A serine in a loop, just ahead of a helix bearing two arginines, sat at the middle of the site considered here. The target was an ArsR family transcriptional regulator from Bradyrhizobium, possibly a single domain of it, and the binder was an antibody Fv. Every structure and binding outcome below came from computation, and nothing was measured.

Target sequence: MEAPTPGMQNPLRQARLYGYLIEREGALFHPGGSHPLCSAGMTRRMIEAGWLVKAGDRYELTPQAQERIAPRAMSSG

Starting design: VH: QVQLVQSGAEVKKPGASVKVSCKASGYTFTDNTMHWVRQAPGQGLEWMGYIFPGYGWAKYNEKFRGKATMTSDTSASTAYMELSSLRSDDTAVYYCAREASDSSAFLYWGQGTTVTVSS VL: DIVMTQSPSTLSASVGDRVTITCKASQDIGKYLAWYQQKPGKAPKLLISDATKLQSGVPSRFSGSGSGTEFTLTISSLQPDDFATYFCQQDYSDVWTFGQGTKLEIK

Computed backbone of the complex, before any changes:
């Protein structure tokens, strides 16, 4: 899994922080957010690359993504 | 089949404003960002920003903040880009564009709208 | 902003030639590089995304290579329809930037 691009960093950080993201009319939000986090194409890129997965009406980090973007919490090494 | 059809060419004097339209068809208009890209005569391409049409929220390249205003009309499946306080160096072709389904590259383009600013 | 620099600015070639165009990014952009073809008075046409992925309907004589900071577009055997201006573009960041273009002319 490649490192997140600058365009992905904020959405992925928010997904980790809140546990999920909300999709409304093609736009991706953190819970309670008032602004879309990235372009529609960037959202599709994150899904295709295995960063996010749709779970009902929400998007969540994949297990691989959680391990990849967790800074140093719970690191075994 | 995705199509983006833009409004016709415009000739304006310095200080005026212009509003370019981009009518979309062949996909769900509110599910995708619409981007705007300019090309000055004999020059390369410059990304100006995007709008989420359903939400009406736009993100601008900082270079064009205050110059460009992006809006949309979801009932007409049409995006708009307005340029204010026109100067001669705003002379360019303005394109609307949509990202591909599997990348953030621009697969779909309008035919372009030529805006000429001259005294 | 990520600066994309193309070389050469103008390239003269004959039908049947193998042609390469180079694009350099001011920082590592991974694979997130697209190539466009543009003919006078027309919108750009996406040829290649993700550095190497040929778009549907684009002739197989076009190919892309590279990653990181250096990328190439290759036309293996130039055809009359290929005389145009070519642009690279990074879609790595949320400020999309393009190279200045390479005009491919008939020799």
């Amino acid at each position: 899994m490649e490192a997140p691009t600058p365009g992905m960093q904020n959405p992925l950080r928010q997904a980790r922080l809140y546990g999920y993201l909300i999709e409304r009319e093609g736009a991706l939000f953190h819970p309670g957010g008032s602004h879309p986090l990235c372009s529609a194409g960037m959202t599709r890129r994150m899904i295709e690359a295995g960063w996010l997965v749709k779970a009902g009406d929400r998007y969540e980090l994949t297990p691989q993504a959680q391990e990849r973007i967790a800074p140093r919490a719970m690191s075994s090494g | 089949q995705v199509q983006l059809v833009q409004s016709g060419a415009e000739v304006k004097k310095p200080g005026a404003s212009v509003k370019v339209s981009c009518k979309a068809s062949g996909y769900t208009f509110t599910d995708n960002t619409m981007h705007w890209v300019r090309q000055a005569p004999g020059q390369g391409l410059e990304w100006m920003g995007y709008i989420f049409p359903g939400y009406g929220w736009a993100k601008y390249n900082e270079k064009f903040r205050g110059k460009a205003t992006m809006t949309s009309d979801t009932s007409a499946s049409t995006a708009y880009m307005e340029l204010s306080s026109l100067r001669s160096d705003d002379t360019a072709v303005y394109y609307c564009a949509r990202e591909a389904s599997d990348s953030s590259a621009f697969l779909y383009w309008g035919q372009g709208t030529t805006v000429t600013v001259s005294s | 902003d990520i600066v994309m620099t193309q070389s050469p600015s103008t390239l003269s070639a004959s039908v049947g030639d193998r042609v390469t165009i180079t694009c350099k990014a001011s920082q590592d952009i991974g694979k997130y590089l697209a190539w466009y073809q543009q003919k006078p008075g027309k919108a750009p046409k996406l040829l290649i995304s993700d550095a190497t992925k040929l778009q549907s309907g684009v002739p197989s004589r076009f190919s892309g290579s590279g990653s990181g900071t250096e990328f190439t577009l290759t036309i293996s055997s130039l055809q009359p329809d290929d005389f145009a201006t070519y642009f690279c573009q990074q879609d790595y960041s949320d400020v999309w930037t393009f190279g200045q273009g390479t005009k491919l002319e008939i020799k």

Residues were numbered sequentially along each chain, without an antibody numbering scheme. The serine was target S39, and the arginines were target R44 and R45. At the start, the heavy-chain loops surrounded S39 and reached R44, while the light-chain loops met R45 and the target's N-terminal stretch. Each design was compared with its parent, the best design up to that point.

The first swap was heavy-chain E99->L, in CDR-H3. The glutamate had hydrogen-bonded to target S39 and to the backbone of target G41, against which it also rested. The result was a large predicted loss, and no reliable binding pose emerged. Leucine's side chain cannot accept hydrogen bonds, so it probably left the polar groups at the start of the target helix without a partner.

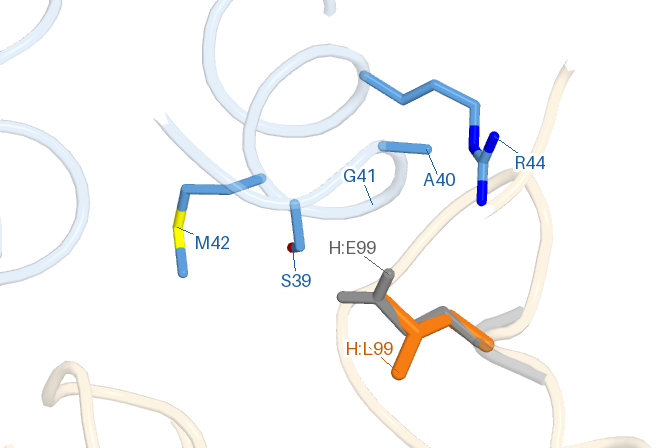
Heavy-chain E99->L laid onto the parent's pose near target S39, G41 and R44, with the old side chain gray, the new one orange and target residues blue. The close-ups each come from a single predicted structure, whose polar contacts are dashed; only those that persist from model to model count as bonds in the text.

Heavy-chain D31->G removed a CDR-H1 aspartate that had only grazed target E25, G26, A40 and R44. It brought a predicted gain, and this design became the parent. The glycine still brushed E25, G26 and A40, and heavy-chain Y55 acquired a hydrogen bond to the backbone of target R24. Removing a negative charge near target E25 may have helped, as may the extra backbone freedom of glycine.

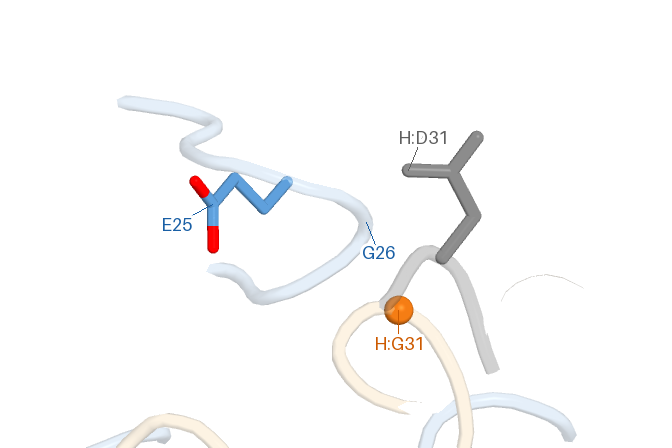
Heavy-chain D31->G beside target E25 and G26.

In the same loop, heavy-chain T33->V replaced a threonine that lay against target S39 and hydrogen-bonded to the backbone of target A40. A large predicted loss followed. Valine kept the S39 contact but not the bond, while heavy-chain N32 lost its bond to target R44 and heavy-chain Y50 let go of S39. Because valine is nearly threonine's shape, the missing hydroxyl was the likely cause.

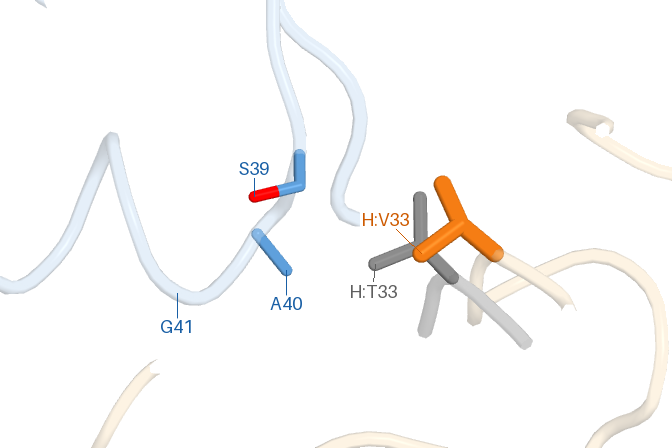
Heavy-chain T33->V with target S39, A40 and G41.

Heavy-chain E99->S returned to the glutamate that bonded to target S39 and the G41 backbone. The predicted loss was large, and the Fv could not be placed on the target with confidence. Serine is polar but short and uncharged. Taken with the leucine result, this suggested that the position needed the reach of glutamate as well as its carboxylate.

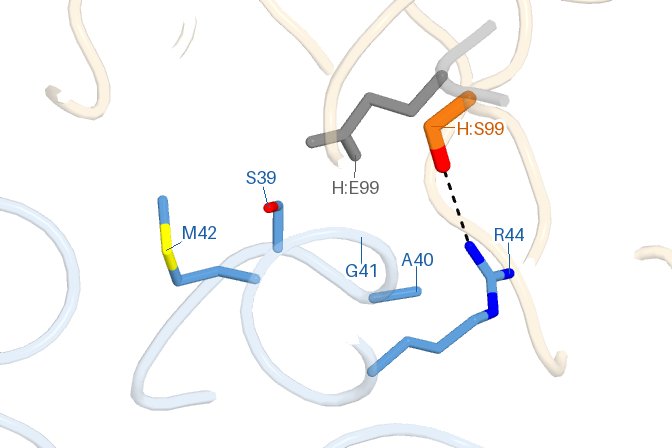
Heavy-chain E99->S with target S39 through M42 and R44.

The next design carried heavy-chain S104->Y, at a CDR-H3 serine that hydrogen-bonded to the backbone of target M42. It came out as a predicted loss. The tyrosine leaned on target G41 and R45 without making that bond, and the bonds from heavy-chain N32 to target R44 and from heavy-chain T33 to target A40 also disappeared. The ring was probably bulky enough to shift the helix away from CDR-H1.

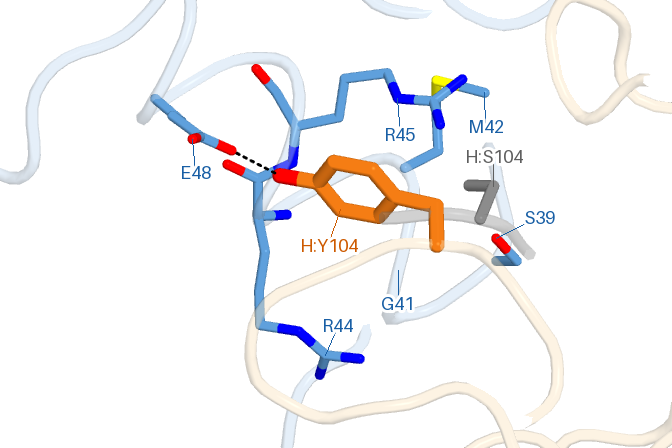
Heavy-chain S104->Y among target G41, M42, R44 and R45.

In CDR-H2, heavy-chain Y50->N exchanged a tyrosine that both pressed against target S39 and bonded to its backbone. This produced a large predicted loss. Asparagine made no lasting contact with the target, heavy-chain F52 came off target A40, and heavy-chain S104 lost its bond to target M42. Although asparagine can form hydrogen bonds, it was apparently too short to span the gap.

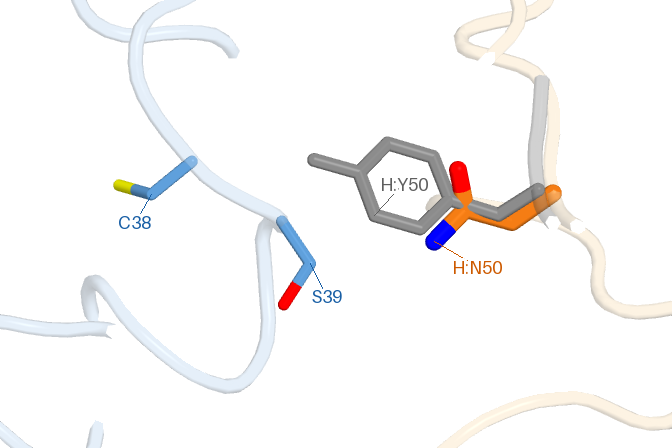
Heavy-chain Y50->N near target C38 and S39.

Heavy-chain N32->H altered the CDR-H1 asparagine that hydrogen-bonded to target R44. The outcome was a predicted loss. Histidine still bonded to R44, so the local contact did not explain the result. Elsewhere, heavy-chain R98 was no longer close to R44, and the bond from heavy-chain S104 to target M42 was gone, hinting that the larger side chain had changed how the helix was seated.

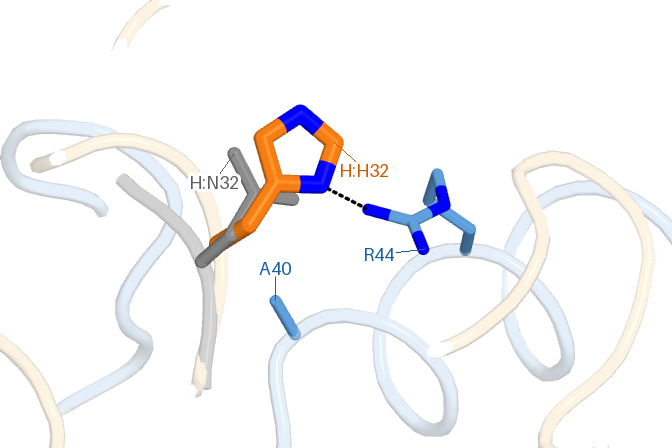
Heavy-chain N32->H with target A40 and R44.

Heavy-chain E99->L then came up again, now in the parent carrying heavy-chain G31, where the glutamate still held target S39 and G41. Once more there was a large predicted loss, with no dependable pose. The glycine in CDR-H1 evidently could not make up for the missing carboxylate.

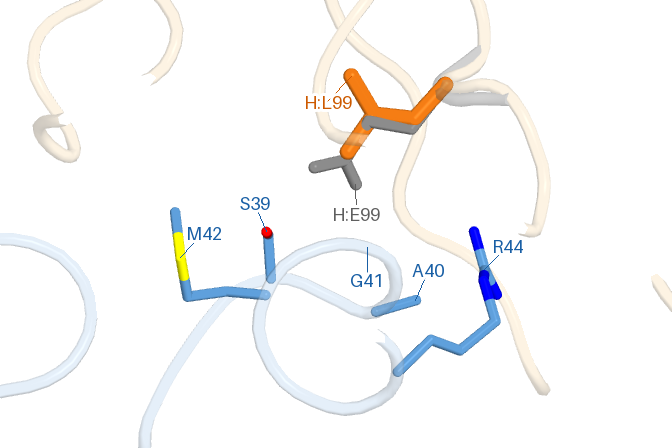
Heavy-chain E99->L laid onto the parent's pose, with target S39 through M42 and R44.

With heavy-chain T33->F, an aromatic ring took the place of the threonine that touched target S39 and bonded to the A40 backbone. The design suffered a large predicted loss, and its position on the target was uncertain. Like valine, phenylalanine lacks a hydroxyl, and its bulk probably added crowding against the target's main chain.

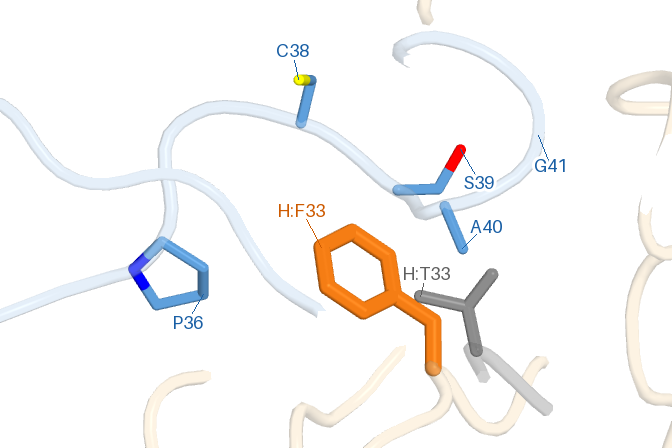
Heavy-chain T33->F with target P36 and C38 through G41.

Heavy-chain F52->L changed the CDR-H2 phenylalanine that, in the parent, lay across target A27, P36, S39 and A40. The swap led to a large predicted loss. Leucine retained only P36, and in CDR-H3, heavy-chain E99 no longer rested on target G41 and heavy-chain S104 no longer bonded to target M42. Hydrophobic character alone seemed insufficient, since this patch of small residues probably needed a broad, flat ring to cover it.

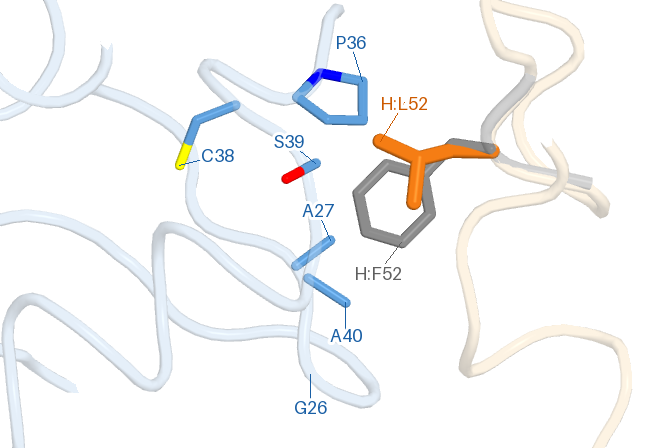
Heavy-chain F52->L with target A27, P36, S39 and A40.

Light-chain D91->G, in CDR-L3, removed an aspartate that held target R45 through a salt bridge and a backbone hydrogen bond. A predicted loss resulted. Glycine made neither interaction and merely skimmed target M42, while heavy-chain A100 and S104 lost their bonds to target R44 and M42, respectively. The likely cost was leaving R45 without its countercharge, perhaps along with a looser loop.

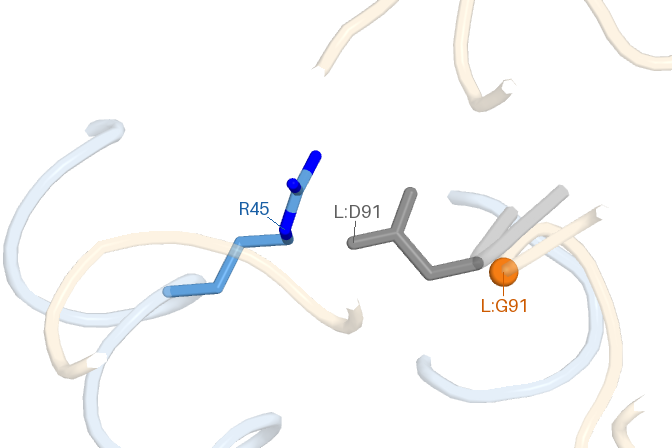
Light-chain D91->G beside target R45.

Heavy-chain Y50->L revisited the tyrosine that lay on target S39 and bonded to its backbone. This was a predicted loss, though a milder one than with asparagine. Leucine only just reached S39, and new contacts from heavy-chain Y55, heavy-chain W57 and light-chain S93 did not compensate. It may have filled the space better than asparagine, but neither had tyrosine's length or its terminal hydroxyl.

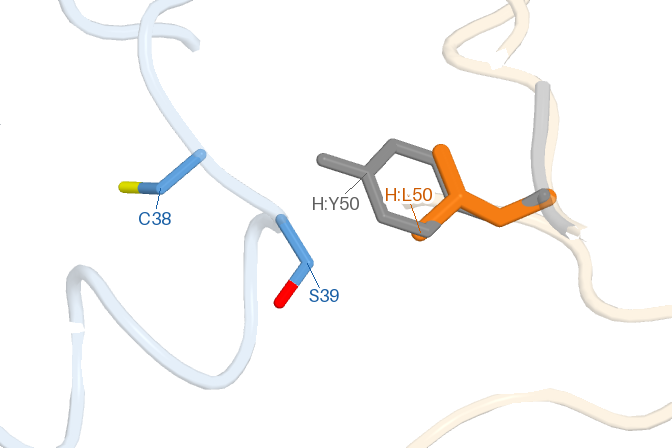
Heavy-chain Y50->L near target C38 and S39.

In CDR-L1, light-chain Y32->H replaced a tyrosine nestled against target T5 and R45. The predicted loss was large. Yet histidine kept both contacts and added a hydrogen bond to target E2, while the bond from heavy-chain S104 to target M42 dropped out. These changes did not readily explain so large an effect, although the smaller, more polar ring may have covered the arginine less well.

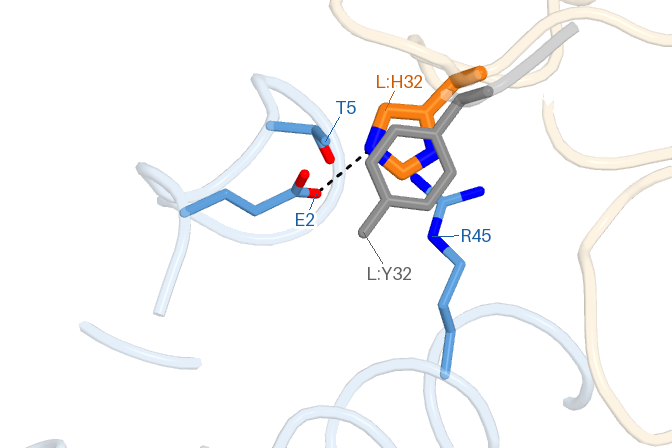
Light-chain Y32->H with target E2, T5 and R45.

Heavy-chain S104->G took the side chain off the serine that bonded to the backbone of target M42. The design showed a predicted loss. Glycine made only glancing contact with target R45, and the other interface contacts stayed as they were. That pointed to the serine's hydrogen bond as useful, though added loop flexibility could also have contributed.

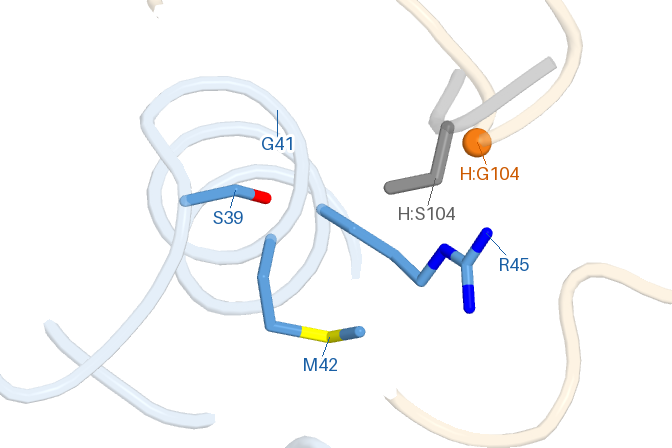
Heavy-chain S104->G with target S39, G41, M42 and R45.

Heavy-chain N32->Y put a tyrosine where asparagine had hydrogen-bonded to target R44, and it gave a predicted loss. The ring lay against R44 without bonding to it, and heavy-chain Y55 gained packing with target R24 and A27. Since histidine had kept the bond and also fallen short, the position seemed to favor a side chain that was compact as well as polar. Both swaps ended the close approach of heavy-chain R98 to target R44, so separating those like charges was not enough for a gain.

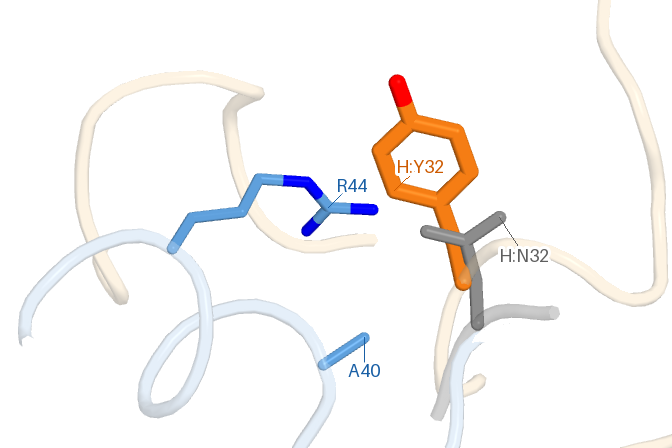
Heavy-chain N32->Y with target A40 and R44.

Heavy-chain S104->T added a methyl group to the serine that bonded to the target M42 backbone. A predicted gain followed, and this design, which also carried heavy-chain G31, became the parent. Threonine settled against target G41 and M42 and hydrogen-bonded to target R45 instead. Light-chain S93 picked up target P6, while heavy-chain E99 stopped packing against G41. Threonine probably succeeded by keeping a short-reach hydroxyl and filling a little more space, where glycine offered nothing and tyrosine too much.

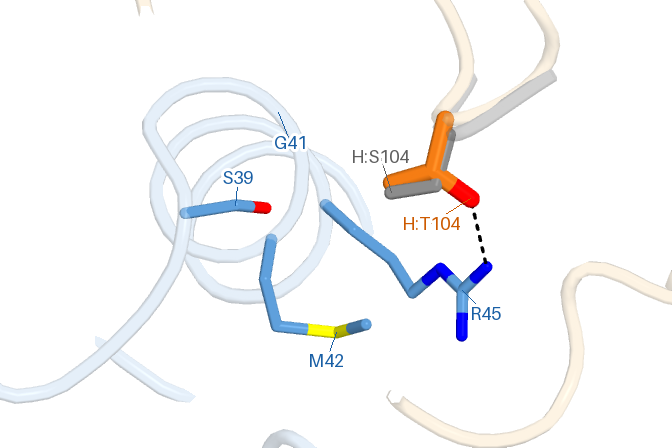
Heavy-chain S104->T with target S39, G41, M42 and R45.

Next door, heavy-chain S103->N changed a serine that had no persistent contact with the target. Against the new parent, it was a predicted loss. Asparagine lightly touched target G41 and heavy-chain E99 regained its packing there, but light-chain D91 lost its salt bridge to target R45 and light-chain S93 left target P6. The larger residue may have nudged CDR-H3 and disturbed the neighboring light-chain contacts.

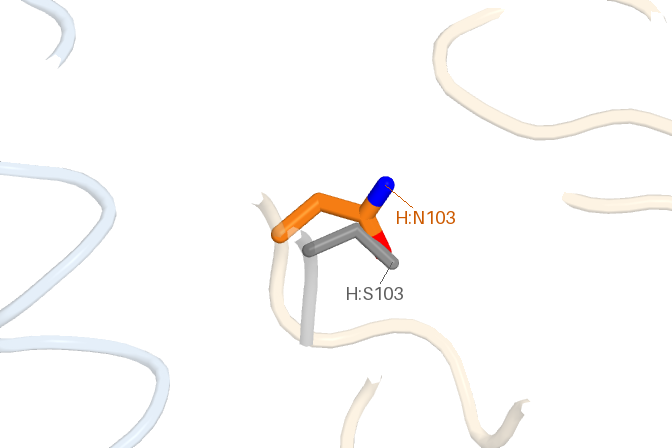
Heavy-chain S103->N, with no target residue near enough to be drawn.

Heavy-chain A100->K lengthened a CDR-H3 alanine whose backbone hydrogen-bonded to target R44. The swap ended in a predicted loss, with the bond gone and lysine finding no stable partner on the target. A long, positive side chain was probably unwelcome near target R44 and heavy-chain R98, and it may have moved the backbone out of position.

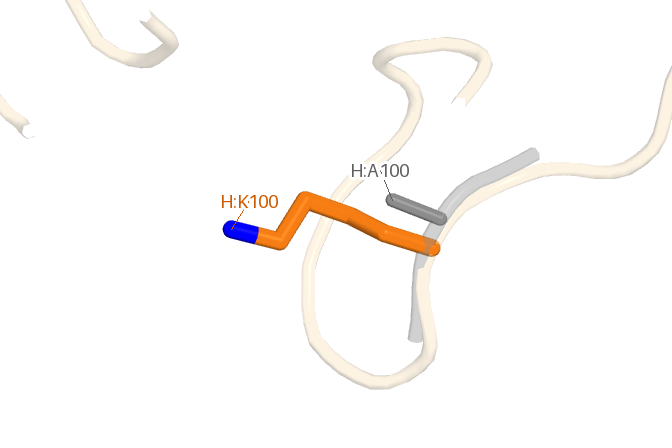
Heavy-chain A100->K, with no target residue within drawing range.

The best design overall was heavy-chain D31->G/S104->T, a large predicted gain over the start, with a confidently modelled interface.

Final design: VH: QVQLVQSGAEVKKPGASVKVSCKASGYTFTGNTMHWVRQAPGQGLEWMGYIFPGYGWAKYNEKFRGKATMTSDTSASTAYMELSSLRSDDTAVYYCAREASDSTAFLYWGQGTTVTVSS VL: DIVMTQSPSTLSASVGDRVTITCKASQDIGKYLAWYQQKPGKAPKLLISDATKLQSGVPSRFSGSGSGTEFTLTISSLQPDDFATYFCQQDYSDVWTFGQGTKLEIK

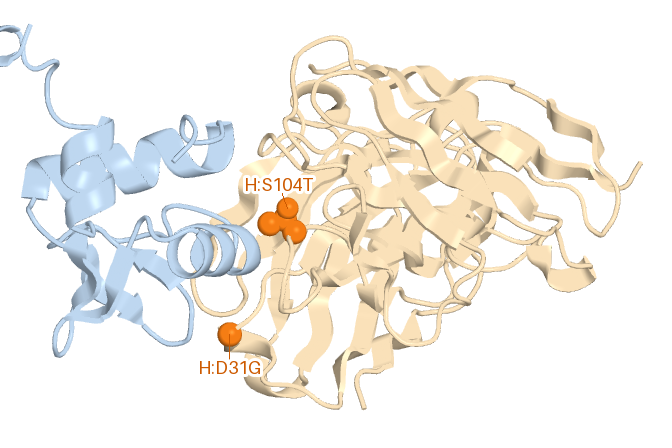
The whole final complex, with the target pale blue, the binder pale orange and the side chains that differ from the start as orange spheres.

The predictions favored, above all, a precise polar fit around target S39, A40 and G41. That meant a long carboxylate at heavy-chain E99, a small hydroxyl-bearing residue at heavy-chain T33 and a far-reaching phenol at heavy-chain Y50. On either side they favored broad aromatic rings, with heavy-chain F52 over target A27 and P36, and light-chain Y32 against target T5 and R45. Target R44 was best served by compact heavy-chain N32 and the backbone of heavy-chain A100 and S101, and target R45 by acidic light-chain D91 and a threonine at heavy-chain 104. Near target E25, glycine was preferred to aspartate at heavy-chain 31.

The swaps to avoid, by the same predictions, were those that stripped hydrogen-bonding groups from around target S39, shrank the aromatic rings, removed the acid facing target R45 or placed a lysine near target R44. Rings at heavy-chain 32, 33 and 104 were also disfavored, as was even a modest enlargement at heavy-chain 103. Along the target helix, the only added bulk that improved predicted binding was a single methyl group, with the hydroxyl kept.